What can a binder do with an arginine that sits in a loop, beside a helical surface studded with glutamates? That arginine is the most distinctive feature of this site on L-2-amino-thiazoline-4-carboxylic acid hydrolase, a bacterial enzyme. The binder is a nanobody, whose three CDR loops do most of the touching. Here are the two chains, each numbered sequentially from its first residue.

Target sequence: MSFSETRFHFFYDECIRQFGAEQGKRIFEIADRKLAEMKNEADYRNSKAIKEHMNTNLLPTIAIYSAFLQSNFTKENAYEKTLEITQIAAKVIQKKNEFVGKIPFGYNLFKMFCKSVMNKNYPKEGWSIVWQRYDKQEIHFDMTSCIYMETTKRYNCPELCPVFCANDITTFAGYRPNIIFERNGTIGQGQKVCDFHLQNSKFKIKR
Starting nanobody: EVQLVESGGGVVQPGGSLRLSCVASRIDLSDSPMAWYRQTPGNQRDWLATIHTGGMTLYADSVKGRFTVSRDNAKNTVYLQMNSLRPEDTALYYCRDIAGRYWGQGTLVTVSS

Predicted structure:
């Protein structure tokens, strides 16, 4: 079960629920075959972190999108359905992140490890990160390139990038109340960088 | 309990305009993509438009250029501006919180001469 090891372990059941047993199984089988094909040709750049991103999130999302396109969905409808399905997983991650958002002195603890964790999980082989601010009030960094953008371009689906950006916003919203995530723009939405702002709530007065 | 409440529906002549609103309670729309759908009797709900948390929008071909989705996160509200309305736009209009998988109750739009 190729999707069982991804963020989208529920994908078969969701296909059946939305499209019935016959069409739902067909959509799943198309996605399953596409995922296997992409994993066979993937370049993980000798990085455990990149392999994790590609196998659990990036390639499965492309496979889901491809399966809808091959099932007579328009590009816009396939995008919308892919967004819907991947947001289910983003919401699960959001709930898990709520634990971090409730830790006393949670921002200060998060700041202590954030750069180390980011460097481990987003290595330079796959991401270009520029650190702009890292103090008691805010962590601000920009991504000028990433493996997600490169891979969606390789598979001729760069229009899919905003799905990953939307999922990021949903997952990071779970860090409330102590850590507030904000983003002003993404490369997938036409901006020059993807900016990430993780703000200490003690210094952020509600508007 | 979570609620999405649509409003702004009504009767309008062909070529007219309406602005629909969707106000959310007990959820924060700022962390979810939001969408509009419509439904005619005997048919499935048709997707019309989506707006991402960052403001990026996407439209079905049937409404592109005529409908505009927008959001005001401070008011926890999503809007659908509908211009150049046609009789075939007559339907029950729903908003949806995609991340939470919630639906509103719908607001009726009737386009007739």
């Amino acid at each position: 079960m190729s999707f069982s090891e991804t963020r989208f372990h529920f994908f078969y059941d969701e296909c059946i629920r939305q499209f019935g047993a016959e069409q739902g199984k067909r959509i799943f089988e198309i996605a399953d075959r596409k995922l296997a094909e992409m994993k066979n040709e993937a370049d993980y750049r000798n990085s455990k972190a990149i392999k994790e991103h590609m196998n659990t999130n990036l390639l499965p999302t492309i496979a889901i999108y491809s399966a809808f396109l091959q099932s007579n969905f328009t590009k816009e409808n396939a995008y919308e359905k892919t967004l819907e399905i991947t947001q289910i997983a983003a919401k699960v991650i959001q709930k898990k992140n709520e634990f971090v958002g409730k830790i006393p002195f949670g921002y200060n603890l998060f700041k202590m490890f954030c750069k180390s964790v980011m460097n481990k999980n987003y290595p330079k082989e796959g991401w270009s990160i520029v650190w702009q601010r890292y103090d008691k009030q805010e962590i601000h960094f920009d991504m000028t390139s990433c493996i997600y953008m490169e891979t969606t371009k390789r598979y001729n689906c760069p229009e899919l990038c905003p799905v990953f950006c939307a999922n990021d916003i949903t997952t990071f919203a779970g860090y409330r109340p102590n850590i507030i995530f904000e983003r002003n723009g993404t490369i997938g939405q036409g901006q020059k960088v993807c900016d990430f702002h993780l703000q200490n709530s003690k210094f952020k007065i509600k508007r | 309990e979570v609620q999405l409440v649509e409003s702004g529906g009504g009767v309008v002549q062909p070529g007219g305009s309406l602005r629909l609103s969707c106000v959310a309670s007990r959820i924060d729309l700022s962390d979810s993509p939001m969408a509009w759908y419509r439904q005619t009797p005997g048919n499935q709900r048709d997707w019309l438009a989506t707006i991402h948390t960052g403001g990026m929008t996407l439209y079905a071909d049937s409404v592109k250029g005529r409908f505009t989705v927008s959001r005001d996160n401070a008011k926890n509200t999503v809007y659908l501006q509908m211009n150049s309305l046609r009789p075939e736009d007559t339907a029950l209009y729903y908003c949806r919180d995609i991340a939470g998988r919630y639906w509103g109750q719908g607001t009726l739009v009737t386009v007739s001469s």

The arginine is Arg176 of the target. In the starting design, CDR1 of the nanobody meets it with Asp28, Ser30 and Asp31. CDR2 lies over the target's Tyr79, Leu83, Pro162 and Ile169, while Arg96 in CDR3 pairs with Glu84 of the target. From the framework, Trp47 and Lys64 reach the target's Glu76 and Glu80. No laboratory measurement stands behind any of this: structures and outcomes alike are computed. The starting design is the first running best, and each mutant is compared with the running best of its moment.

What happens if the negative charge in the middle of CDR1 goes, with aspartate 31 to glutamine?

Prediction: this mutant is far less likely to bind, by the model, so the running best stays as it is. Asp31 makes a salt bridge with the target's Arg176, packs against Ala173 and uses its backbone to hydrogen-bond with Thr170. For Gln31 the model finds no placement it can trust, so there are no new contacts to read. A likely reason is charge: glutamine is similar in size but neutral, and cannot form a salt bridge with Arg176.

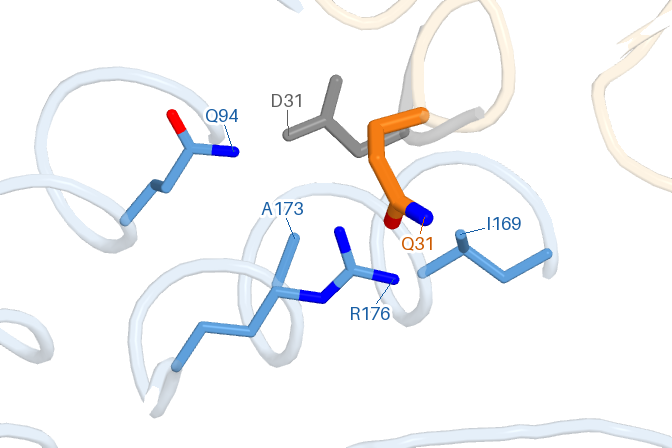
Aspartate 31 to glutamine, with the old side chain in gray, the new one in orange and the target's Gln94, Ile169, Ala173 and Arg176 in blue. The close-ups each come from a single predicted structure, whose polar contacts are dashed; the text follows the consensus of the predictions, so the two can differ.

Does the shape of a greasy side chain matter at the end of CDR2? Take leucine 58 to isoleucine, a swap between isomers.

Prediction: the mutant comes out ahead and becomes the running best. Both side chains pack on the target's Glu76 and Tyr79. The one recorded gain is nearby, where the binder's Trp47 now also touches Asn77. That is a thin explanation, and the contacts don't really account for the improvement.

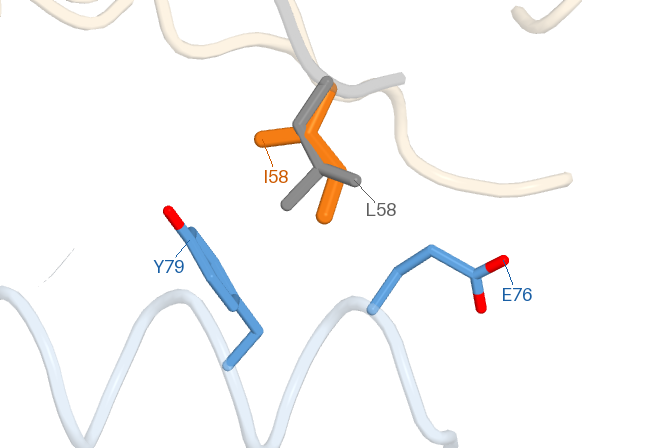
Leucine 58 to isoleucine, beside the target's Glu76 and Tyr79.

Also in CDR2, can a purely hydrophobic ring stand in for a polar one, with histidine 52 to phenylalanine?

Prediction: the mutant is strongly disfavored by the calculation, and the running best is kept. His52 hydrogen-bonds to the target's Tyr79 and packs on Tyr79, Leu83 and Pro162. Phe52 packs on Leu83 and Ala166 instead, and the whole binder shifts. The shift brings new hydrogen bonds, from Asp31's backbone to Gln94, from Ser32 to Lys91 and from Tyr37 to Glu80. It costs the salt bridge between Asp28 and Arg176, along with Asp31's contacts to Thr170 and Ala173. Phenylalanine's side chain cannot hydrogen-bond to Tyr79 as histidine's does, which may be part of why the old pose is lost.

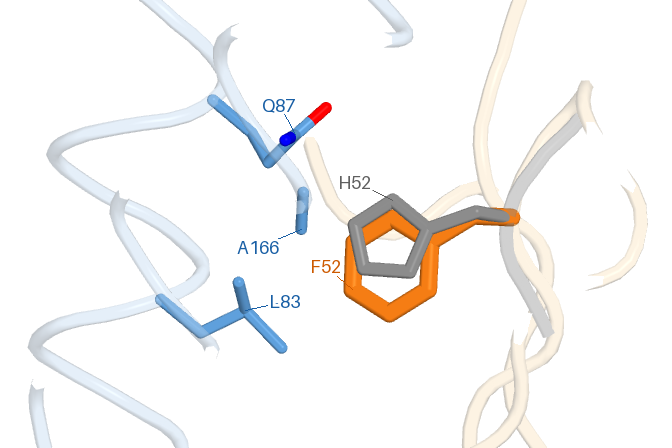
Histidine 52 to phenylalanine, with the old binder laid onto the new pose, near the target's Leu83, Gln87 and Ala166.

Now two mutations at once in CDR1: aspartate 28 to isoleucine and serine 32 to tyrosine. One gives up a charge and the other adds an aromatic ring. How does the pair fare?

Prediction: the double mutant is superior by the score, and both mutations are carried forward. Asp28 had a salt bridge with the target's Arg176, whereas Ile28 packs against that same arginine. Ser32 made only slight contact with Thr170, but Tyr32 packs on Lys91, Gln94 and Thr170 and hydrogen-bonds to Gln94. In CDR3, Asp97 gains a salt bridge with Lys91, and Ile98 adds packing on Glu80 and Leu83. Met56 loses Gln189, and Arg96 loses its salt bridge with Glu84. Tyrosine's larger, aromatic side chain plausibly helps, but the two mutations arrive together and the credit can't be divided.

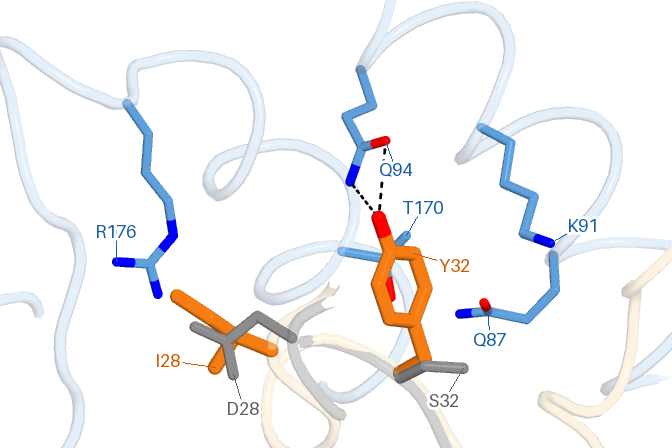
Serine 32 to tyrosine and aspartate 28 to isoleucine, with the target's Gln87, Lys91, Gln94, Thr170 and Arg176.

Is the ring at position 32 needed, or would any nonpolar side chain do? Try tyrosine 32 to valine, alone.

Prediction: the mutant is predicted to bind far more weakly, so Tyr32 stays in the running best. The tyrosine's packing on Lys91, Gln94 and Thr170 shrinks to faint contact with Gln87, Lys91 and Thr170, and its hydrogen bond to Gln94 disappears. Valine is probably too small, and it has no polar group to offer the glutamine.

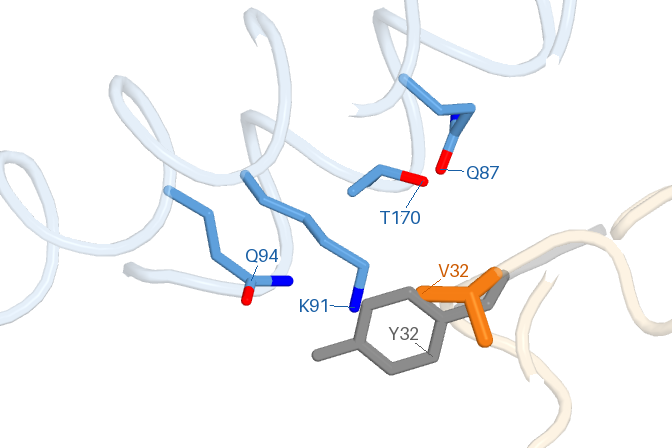
Tyrosine 32 to valine, facing the target's Gln87, Lys91, Gln94 and Thr170.

What about a bigger aromatic there, tyrosine 32 to tryptophan, joined by threonine 50 to asparagine in CDR2?

Prediction: this pair falls far behind, and neither mutation is kept. In the running best, Tyr32 has the contacts just described and Thr50 hydrogen-bonds to the target's Glu80. The model gives no reliable placement for either Trp32 or Asn50. Nothing here shows which mutation does the harm, or whether both do.

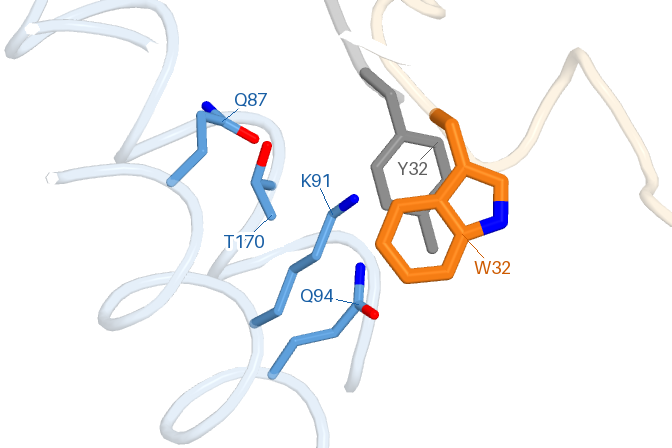
Tyrosine 32 to tryptophan, with the target's Gln87, Lys91, Gln94 and Thr170.

Can conservative changes matter? Consider methionine 56 to leucine in CDR2 together with aspartate 97 to glutamate in CDR3.

Prediction: the double mutant is more likely to bind, by the model, and becomes the running best. Met56 packs on the target's Tyr79 and Pro162, while Leu56 keeps only Pro162. Asp97 has a salt bridge with Lys91; Glu97 keeps it and packs on the lysine as well. Arg96 also regains its salt bridge with Glu84. Glutamate carries the same charge on a longer side chain, which may suit Lys91, though the gain belongs to the pair.

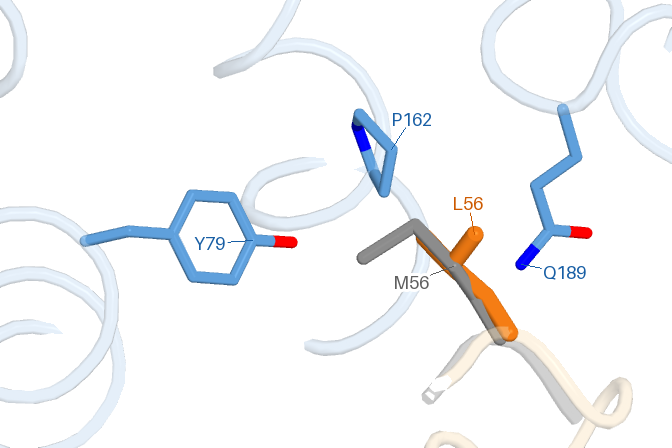
Methionine 56 to leucine, near the target's Tyr79, Pro162 and Gln189.

Could position 32 take a long, positively charged side chain? Here tyrosine 32 to arginine comes with tyrosine 59 to asparagine, at the end of CDR2.

Prediction: the mutant is far inferior by the score, and the running best is unchanged. Tyr32 packs on Lys91 and Thr170 and hydrogen-bonds to Gln94, but Arg32 has only loose contact with Gln87, Gln94 and Thr170. Residue 59 grazes the target's Glu76 before and after, and Ile98 loses its packing on Glu80. Arginine may be repelled by Lys91, which has the same charge, although Asn59 can't be cleared of a share in the loss.

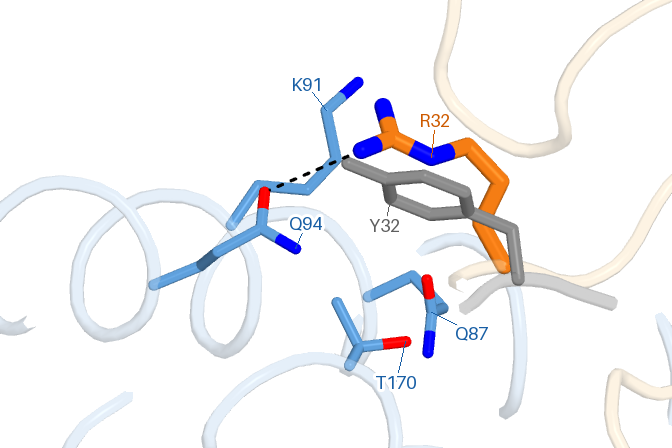
Tyrosine 32 to arginine, beside the target's Gln87, Lys91, Gln94 and Thr170.

What does a rigid, nonpolar residue do at the tip of CDR2, with threonine 53 to proline?

Prediction: the mutant is favored by the calculation and is the new running best. Thr53 packs on the target's Ile169; Pro53 packs on Ile169 and Ala166, and neighboring His52 now touches Ala166 too. Proline lacks threonine's hydroxyl, so it is probably more at ease against these two nonpolar residues.

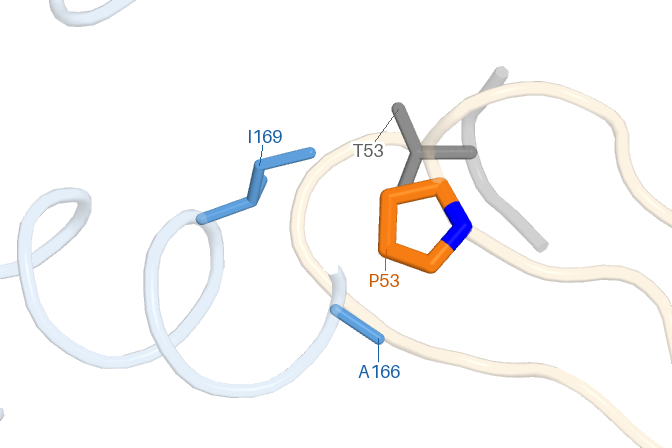
Threonine 53 to proline, against the target's Ala166 and Ile169.

Is there room for more bulk in CDR3, with alanine 99 to isoleucine?

Prediction: the mutant is expected to bind far more weakly, and Ala99 stays. The alanine packs on the target's Gln87 and Ile88. With Ile99, no dependable pose emerges. The larger side chain may simply not fit, but without a pose that remains a guess.

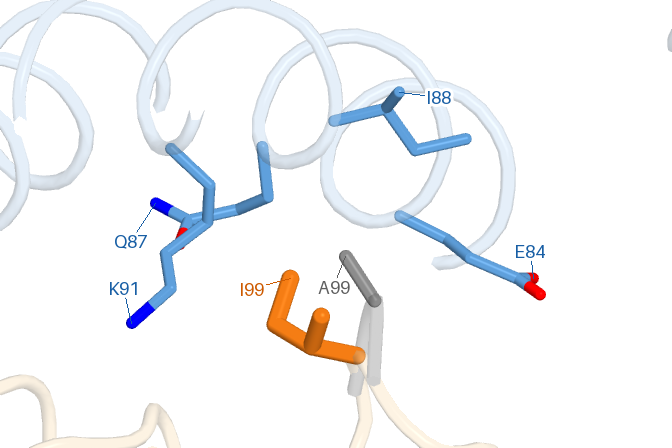
Alanine 99 to isoleucine, with the target's Glu84, Gln87, Ile88 and Lys91.

Back to CDR1 and Arg176: does it matter whether the nonpolar partner is aliphatic or aromatic, as in isoleucine 28 to phenylalanine?

Prediction: the two come out level, and the running best keeps Ile28. Either side chain packs on Arg176, and no other contact changes. Both are nonpolar, and that may be all this spot asks of them.

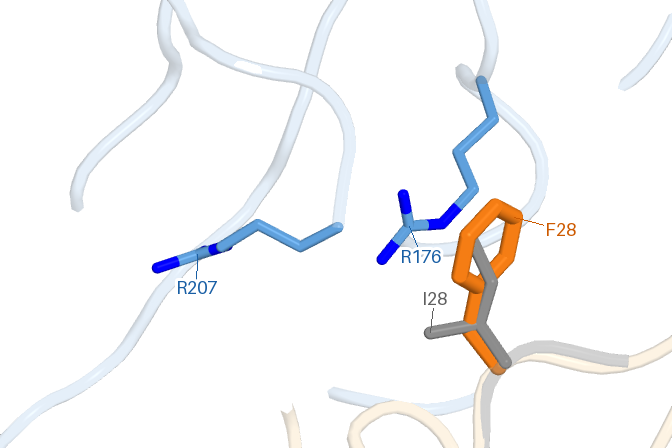
Isoleucine 28 to phenylalanine, near the target's Arg176 and Arg207.

With so many glutamates nearby, what does a positive charge bring in CDR2, with isoleucine 58 to arginine?

Prediction: the mutant is neither favored nor disfavored by the calculation, so Ile58 remains. Ile58 packs on the target's Glu76 and Tyr79. Arg58 packs on Tyr79 and forms a salt bridge with Glu80. Elsewhere, Trp47 loses Asn77, His52 loses its hydrogen bond to Tyr79, and Lys64 loses its salt bridge with Glu76. The new charge pairing is perhaps offset by these losses.

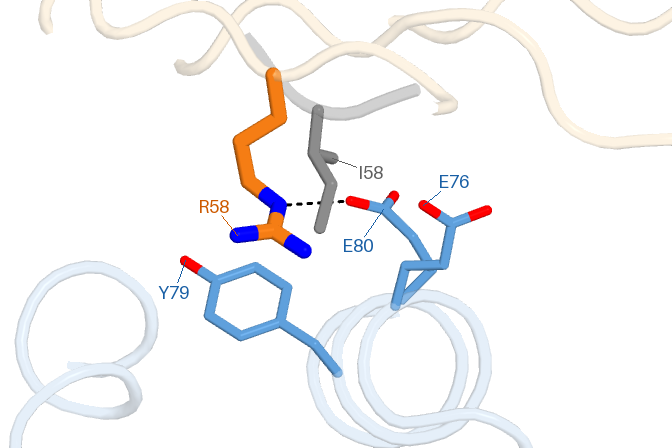
Isoleucine 58 to arginine, facing the target's Glu76, Tyr79 and Glu80.

How fussy is position 56 in CDR2? Try leucine 56 to valine.

Prediction: the mutant is about as likely to bind as the running best, by the model, and isn't carried forward. Leu56 packs on the target's Pro162, and Val56 packs on Pro162 and Gln189. His52 also gains a hydrogen bond to the backbone of Pro162. The contacts don't explain why these additions bring no advantage.

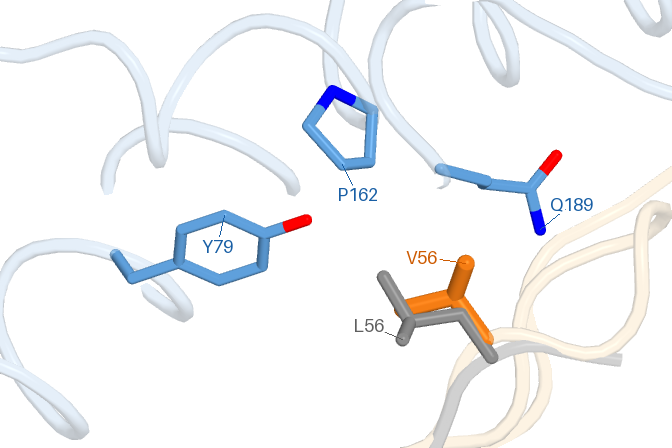
Leucine 56 to valine, by the target's Tyr79, Pro162 and Gln189.

And if that position takes an aromatic ring, leucine 56 to tyrosine, while glycine 54 to valine adds bulk in the same loop?

Prediction: the double mutant scores on a par with the running best, which stays put. Tyr56 packs on the target's Tyr79, Pro162 and Gln189, where Leu56 has Pro162 alone. Gly54 brushes Ile169; Val54 brushes Ile169, Arg183 and Gln189. The wider contact earns no predicted gain, and the contacts don't say why.

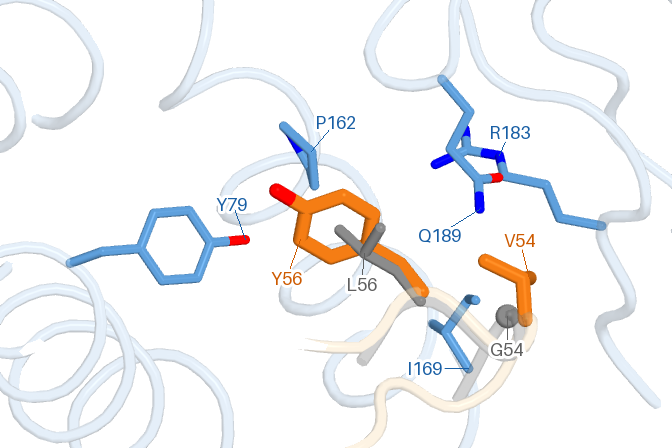
Leucine 56 to tyrosine and glycine 54 to valine, with the target's Tyr79, Pro162, Ile169, Arg183 and Gln189.

Does CDR1 still depend on its acid now that the surroundings have changed? Aspartate 31 to glutamine returns, this time with leucine 56 to asparagine.

Prediction: the mutant comes out far behind, and the running best stands. Asp31 still has its salt bridge with Arg176, its packing on Ala173 and its backbone hydrogen bond to Thr170, while Leu56 packs on Pro162. Neither new residue gets a trustworthy placement. Losing the charge that faces Arg176 is again a reasonable suspect, since the same mutation alone did badly in the starting design. What Asn56 contributes is unknown.

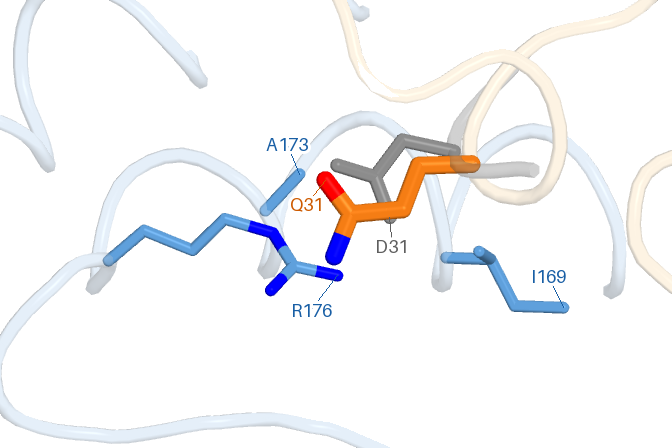
Aspartate 31 to glutamine, with the mutant laid onto the earlier design's pose, near the target's Ile169, Ala173 and Arg176.

So which design finishes as the overall best? It is the one with Ile28, Tyr32, Pro53, Leu56, Ile58 and Glu97, and it is predicted to bind far more tightly than the starting design.

Final nanobody: EVQLVESGGGVVQPGGSLRLSCVASRIILSDYPMAWYRQTPGNQRDWLATIHPGGLTIYADSVKGRFTVSRDNAKNTVYLQMNSLRPEDTALYYCREIAGRYWGQGTLVTVSS

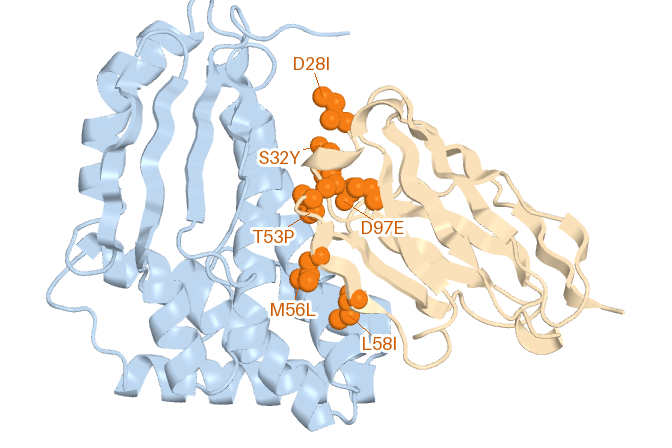
The whole final complex, with the target in pale blue, the binder in pale orange and the side chains that differ from the start as orange spheres.

What, then, does this target want from a binder? In CDR1, the predictions favor an acid at position 31, facing Arg176; both mutants with glutamine there do far worse. They favor tyrosine at 32, against Lys91, Gln94 and Thr170. Valine alone fails there, and tryptophan and arginine fail in company with other mutations. Position 28 accepts isoleucine or phenylalanine against Arg176, though isoleucine's advantage over the original aspartate was never tested alone.

In CDR2, the predictions favor histidine over phenylalanine at 52, near Tyr79, and proline over threonine at 53, against Ala166 and Ile169. Isoleucine beats leucine at 58, where arginine does equally well. Position 56 is tolerant: valine matches leucine, as does tyrosine when paired with Val54. Thr50 contacts Glu80, but its importance is unresolved.

In CDR3, a small residue is favored at 99, and an acid at 97 suits Lys91, with glutamate's edge over aspartate still unproven. Arg96, with its salt bridge to Glu84, looks worth keeping, as do Trp47 and Lys64 near Glu76 and Glu80, though none of the three was varied. Asp61 sits close to Glu76, which has the same charge, and it too is untested. Above all, the predictions advise against neutralizing Asp31, replacing Tyr32 or adding bulk at Ala99.